Editing a minibinder against a cyclic diguanosine monophosphate-binding protein

One leucine on a target helix draws four binder side chains around it in the starting model. The target is the cyclic diguanosine monophosphate-binding protein of Psychromonas, and the binder is a 74-residue, four-helix minibinder.

Target sequence: MSERRKFSRISFSGHCYLSEKVDTQETQWNSELLDISLNGALIKRPDQWQDHDNKALQFNLKFENSDVELRIKSVVCHQEKTCLGIKFIALSLESISHIKRLVQLNLADESLLNREISQLINIDPE

Starting binder: SPLTLGSVALQALELLKERGLDEEAEEMARRYIEAIKEEDPEERVRTFVSSMRIVFKDHRKLLRRFLEAVLAQQ

That leucine, target L113, lines up with target I117, L120 and I121 in a hydrophobic strip bordered by charges. Target strands carrying L34, D35, L42 and H78 form a second surface beside the E80 to T82 loop. All structures and outcomes here come from computer prediction, and none is measured. Each mutant is built on and compared with the parent sequence, the best binder so far.

1. A25D+A29M+I33L alters helix 2, where A25 grazes target E80, A29 rests against it, and I33 contacts target L34 and T82. By the model, this mutant is less likely to bind. It has no reliable pose, so charge repulsion at D25 and crowding at M29 are only possibilities.

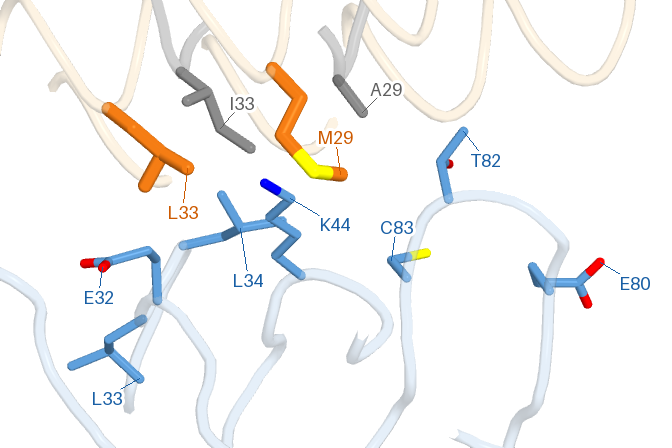
I33L and A29M near target L34, E80 and T82, with old side chains gray, new ones orange and target residues blue. Only one of the repeated predictions is pictured each time, with dashes for its possible hydrogen bonds; the text goes by what most predictions agree on, which may be fewer bonds.

2. L5M+A9L changes helix 1, where L5 touches target L113 and A9 has no lasting contact. The model finds the mutant far more likely to bind, and it becomes the parent sequence. M5 stays on target L113, while L9 reaches target L42. Leucine plausibly covers a hydrophobic spot beyond alanine's reach, though neither edit is tested alone.

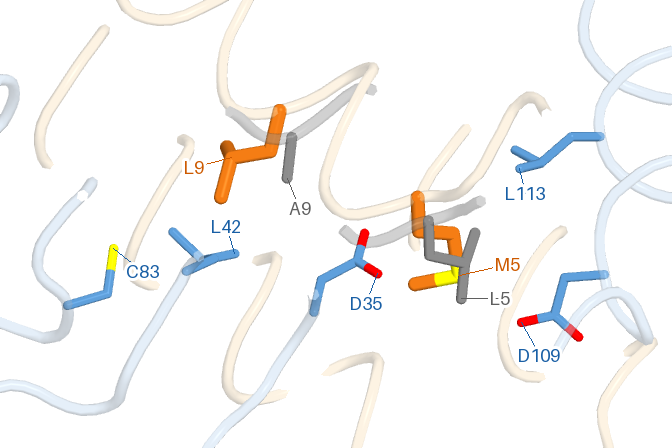
L5M and A9L beside target L42 and L113.

3. L3F+A25R replaces L3, which touches target L113 and forms a backbone hydrogen bond with target E110, and A25, at the edge of target E80. Predicted binding is about as likely as before, so the parent sequence stays. F3 spreads over target E110, L113, N114 and I117 without that bond, and R25 forms a salt bridge with target E80. These gains may be offset by losses, including binder K17's bridge to the same glutamate.

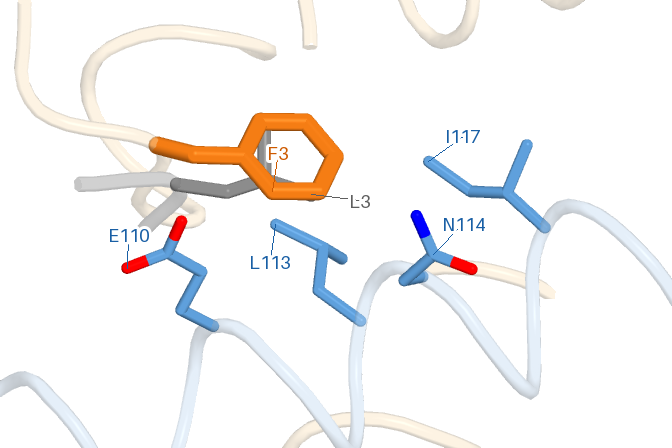
L3F with target E110, L113, N114 and I117.

4. L9E+F48W+L67Y edits L9 on target L42, F48 at the fringe of target L113, and L67 on target I117, L120 and I121. Binding becomes far less likely in the model, and no dependable pose emerges. A charge at position 9 and bulkier rings may fit these hydrophobic surfaces poorly.

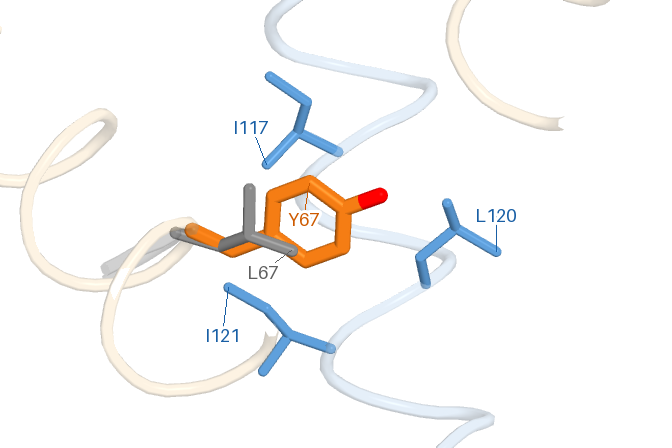
L67Y with target I117, L120 and I121.

5. R30N+K61V removes R30, which lies against target T82, and K61, which brushes target E126. The computed likelihood of binding hardly moves, and neither edit is kept. N30 only skims target T82 and V61 has no regular partner, suggesting that neither positive charge is essential.

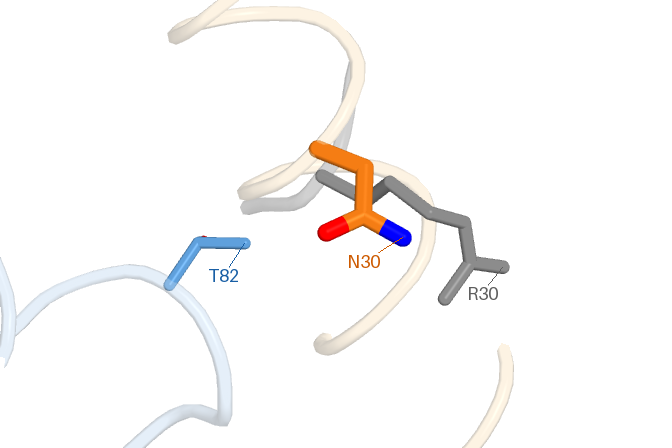
R30N next to target T82.

6. L9A+A29N affects L9 on target L42 and A29, which touches target E80 and has a backbone hydrogen bond to target T82. This mutant is far less likely to bind, by the model, and cannot be placed reliably. Losing the leucine contact is a plausible cause, but N29 may contribute.

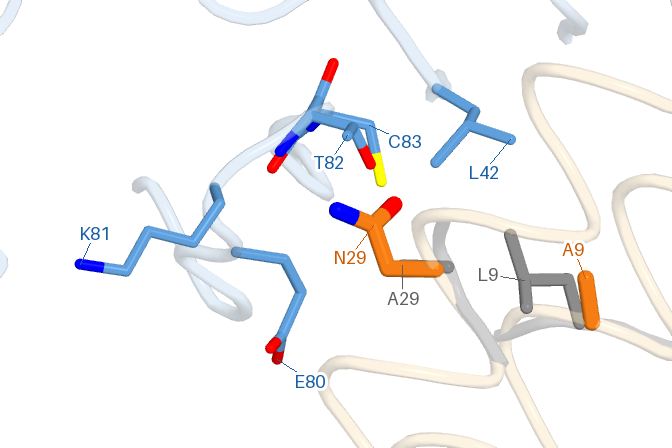
A29N and L9A overlaid on the earlier pose, near target L42, E80 and T82.

7. D40Q+P41G changes the entry to helix 3, where D40 has no stable target contact and P41 lightly meets target D109 and L112. The model rates binding far less likely and settles on no pose. Such sparse contacts do not explain the drop; aspartate and proline often help start a helix, so the fold may suffer.

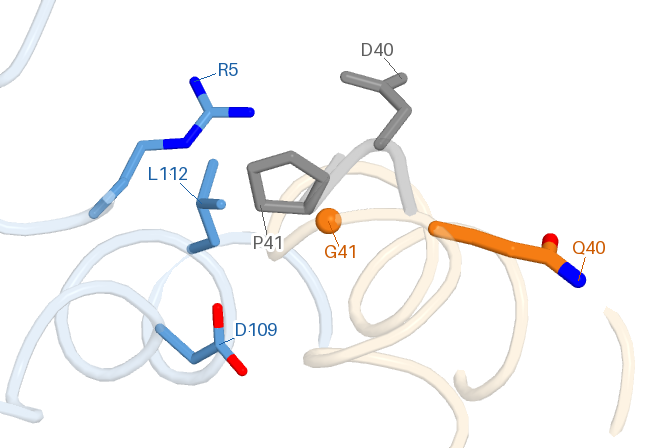
P41G and D40Q overlaid on the earlier pose, near target D109 and L112.

8. L9M+F48M+Q74M replaces L9 on target L42, F48 grazing target L113, and Q74 grazing target E110 and N114. The result is predicted to be far less likely to bind. M9 and M48 keep the old contacts, and M74 settles on target E110, L113 and N114. Binder L3 and M5 both lose their packing against target L113, which may outweigh that gain.

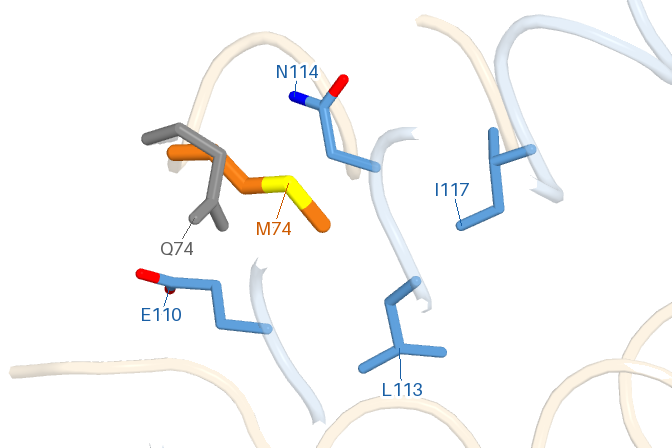
Q74M beside target E110, L113 and N114.

9. L3P+T4D+K17E changes L3 at target E110 and L113, T4 hydrogen-bonded to target D35, and K17 salt-bridged to target E80. By the model, binding is far less likely. The pose moves, P3 lacks the backbone bond to target E110, and E17 hydrogen-bonds to target H78. D4 and E17 lie near target E110 and E80 respectively, so repulsion may compound a loosened N-terminus.

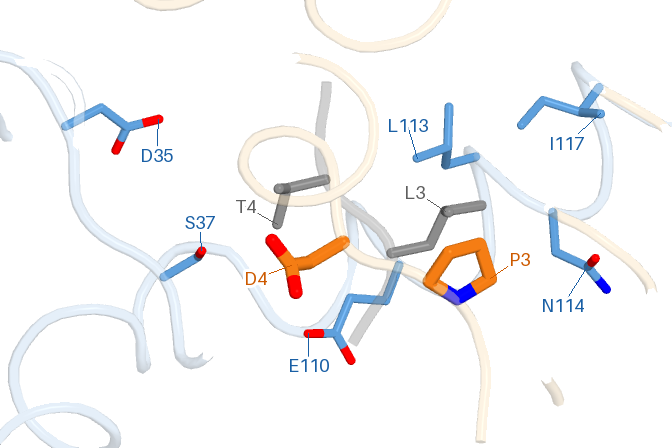
L3P and T4D near target D35, E110 and L113.

10. T4D+L71R edits T4, bonded to target D35, and L71, lying across target N114, I117, S118 and I121. The mutant comes out less likely to bind in the model. R71 retains both isoleucine contacts and hydrogen-bonds to target S118, but binder positions 4 and 6 lose their bonds to target D35. An acid at position 4 may be unwelcome beside that aspartate.

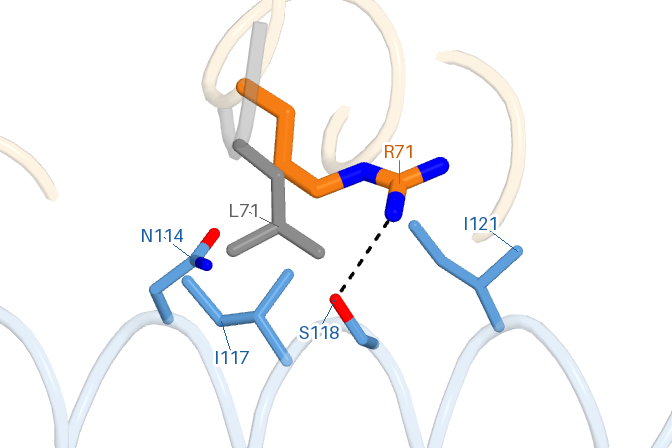
L71R with target N114, I117, S118 and I121.

11. K17E+R30E+V45I changes K17, paired with target E80, R30 on target T82, and V45 among target D109, L112, L113 and E116. The model judges this mutant more likely to bind, making it the parent sequence. E17 hydrogen-bonds to target H78 despite nearby target E80, binder E14 also reaches that histidine, and E30 and I45 keep the old partners. The histidine contacts or fuller packing by isoleucine may help, but their shares cannot be separated.

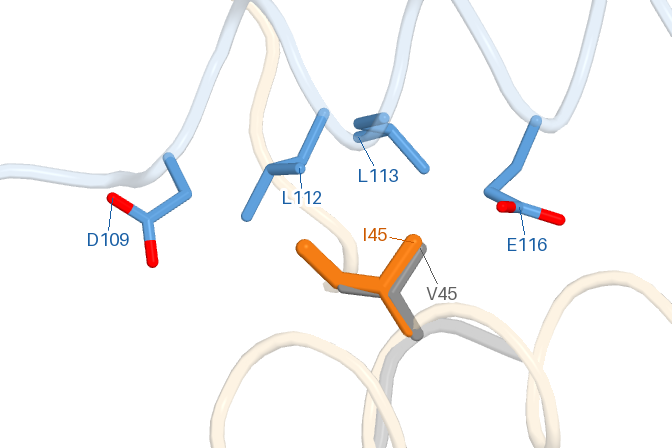
V45I among target D109, L112, L113 and E116.

12. A29Q+I33L replaces A29, at target E80 and T82, and I33, on target L34 and T82. The mutant is about equally likely to bind, by the model, and the parent sequence stands. Q29 hydrogen-bonds to target K81 and T82, and L33 keeps the same neighbors. Lost backbone bonds from binder L3 and S7 to target E110 and D35 may cancel any benefit.

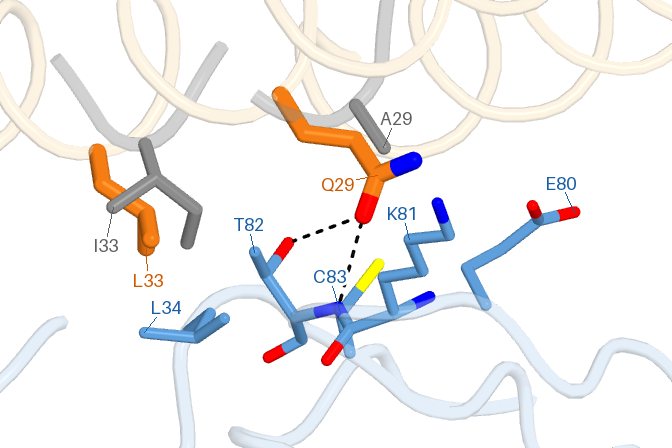
A29Q and I33L with target L34, K81 and T82.

13. A29Q+M52F changes A29 on the target's E80 to T82 loop and M52, which has no consistent target contact. Modelled binding is far less likely. In a shifted pose, Q29 meets target K44 and the T82 backbone, F52 grazes target L120, and binder T4 and G6 release target D35. The rigid ring may disturb the binder's own packing.

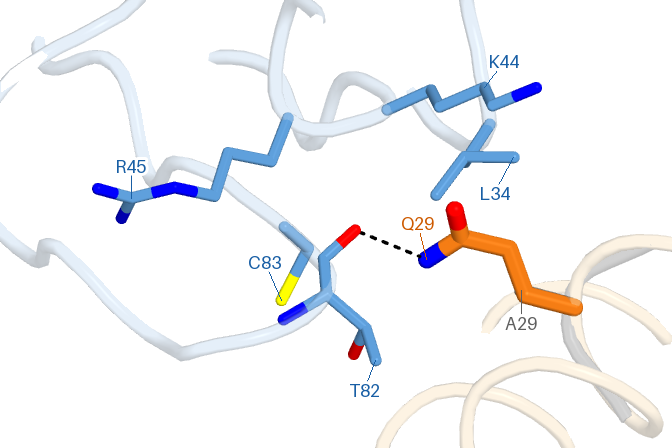
A29Q near target K44 and T82, with the old binder overlaid on the new pose.

14. L10R+A29Q edits L10 on target L42 and A29 at target E80 and T82. The model makes this mutant less likely to bind. R10 still touches target L42 and Q29 reaches target L34, K44 and T82, but the binder shifts and loses bonds from its L3 and T4. Arginine may suit this hydrophobic spot less well than leucine.

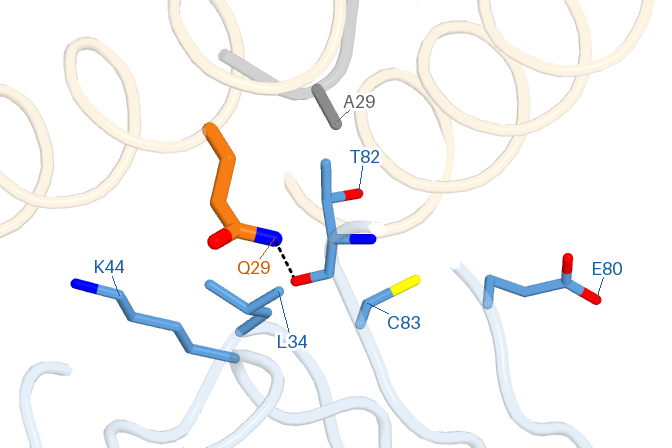
A29Q with target L34, K44 and T82.

15. A29Q+I33L+F56M alters A29 and I33, both at target T82, and F56, which has no persistent target contact. Binding is predicted to be far less likely. Q29 bonds to target T82, L33 keeps its partners and M56 stays off the target, while binder L9 and L13 leave target L42 and H78. Only F56M separates this from mutant 12, suggesting that F56 supports the interface indirectly, perhaps through the fold.

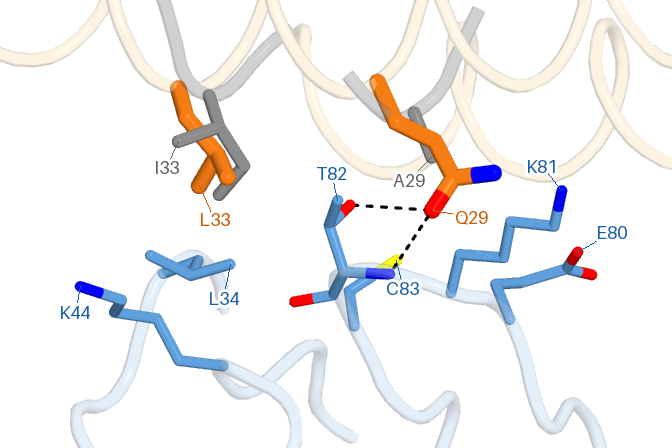
A29Q and I33L near target L34, E80, T82 and C83.

16. I33L+R46K+M52F changes I33 on target L34 and T82, R46 salt-bridged to target E116, and M52, which lacks a regular target partner. This combination is far less likely to bind, by the model. With no trustworthy pose, contacts offer no explanation, though sharing M52F with mutant 13 casts suspicion on that edit.

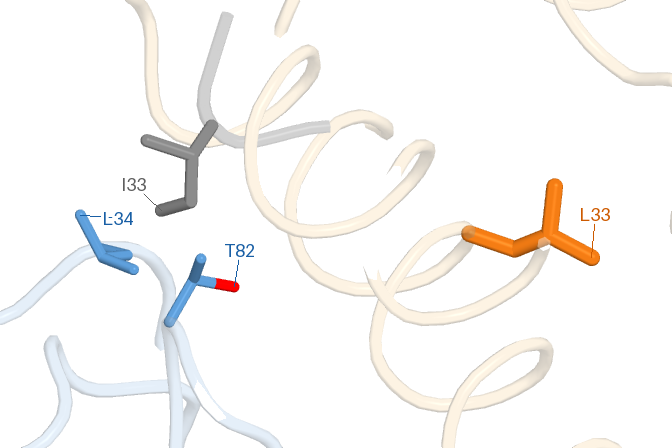
I33L overlaid on the earlier pose, beside target L34 and T82.

17. A29Q+R46K+L62E replaces A29 at target E80 and T82, R46 paired with target E116, and L62, which makes no sustained target contact. The prediction is a mutant less likely to bind. Q29 hydrogen-bonds to target T82 and C83, K46 touches target E116 without a salt bridge, and E62 gains no partner. The missing bridge and lost backbone bonds at binder L3 and S7 may contribute.

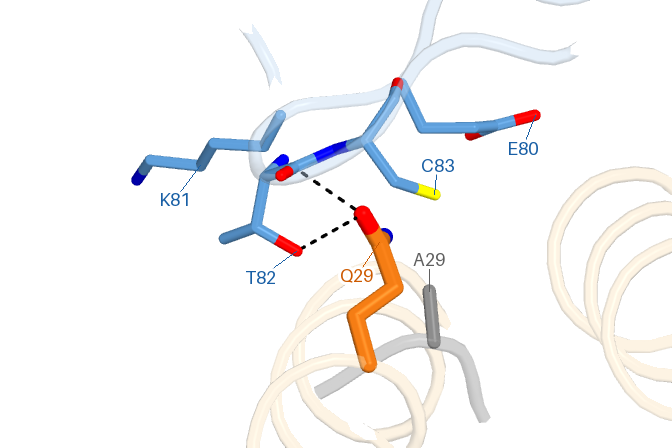
A29Q with target E80, K81, T82 and C83.

The best design is mutant 11, carrying L5M+A9L+K17E+R30E+V45I. By the model, it is far more likely to bind than the start, and its interface is confidently predicted.

Final binder: SPLTMGSVLLQALELLEERGLDEEAEEMAERYIEAIKEEDPEERIRTFVSSMRIVFKDHRKLLRRFLEAVLAQQ

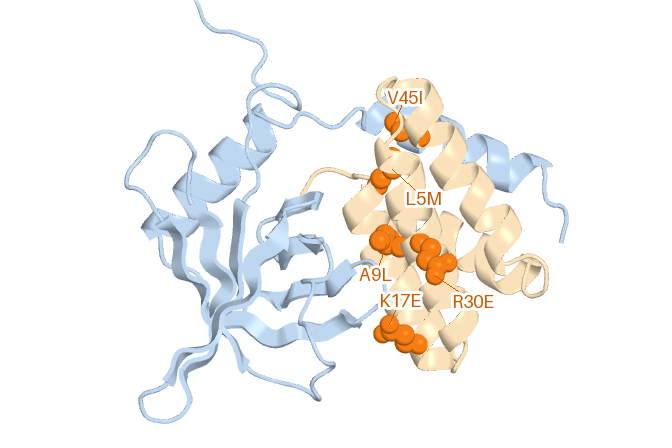
The whole final complex, with the target pale blue, the binder pale orange and side chains that differ from the start as orange spheres.

The predictions favor hydrophobic, aliphatic side chains on both target surfaces. Binder L3, M5 and I45 gather around target L113, binder V49, L67 and L71 cover the strip of target I117, L120 and I121, and binder L9, L10 and I33, joined by aromatic Y32, cover target L42 and L34.

Around these patches, the favored design hydrogen-bonds to target D35 through binder T4, G6 and S7, and to target H78 through binder E17. Binder arginines 46, 53, 60 and 64 meet target E116, D124 and E126, while binder E26 and E42 pair with target K81 and R115. Alanine suffices at binder position 29, where no mutant with a larger residue comes out ahead.

The predictions disfavor F56M and, on evidence from combined edits only, T4D, M52F, D40Q+P41G, replacing binder L9, and putting charges in place of the interface leucines. They favor preserving the N-terminal contacts and the residues that probably shape the binder, even those that never hold the target directly.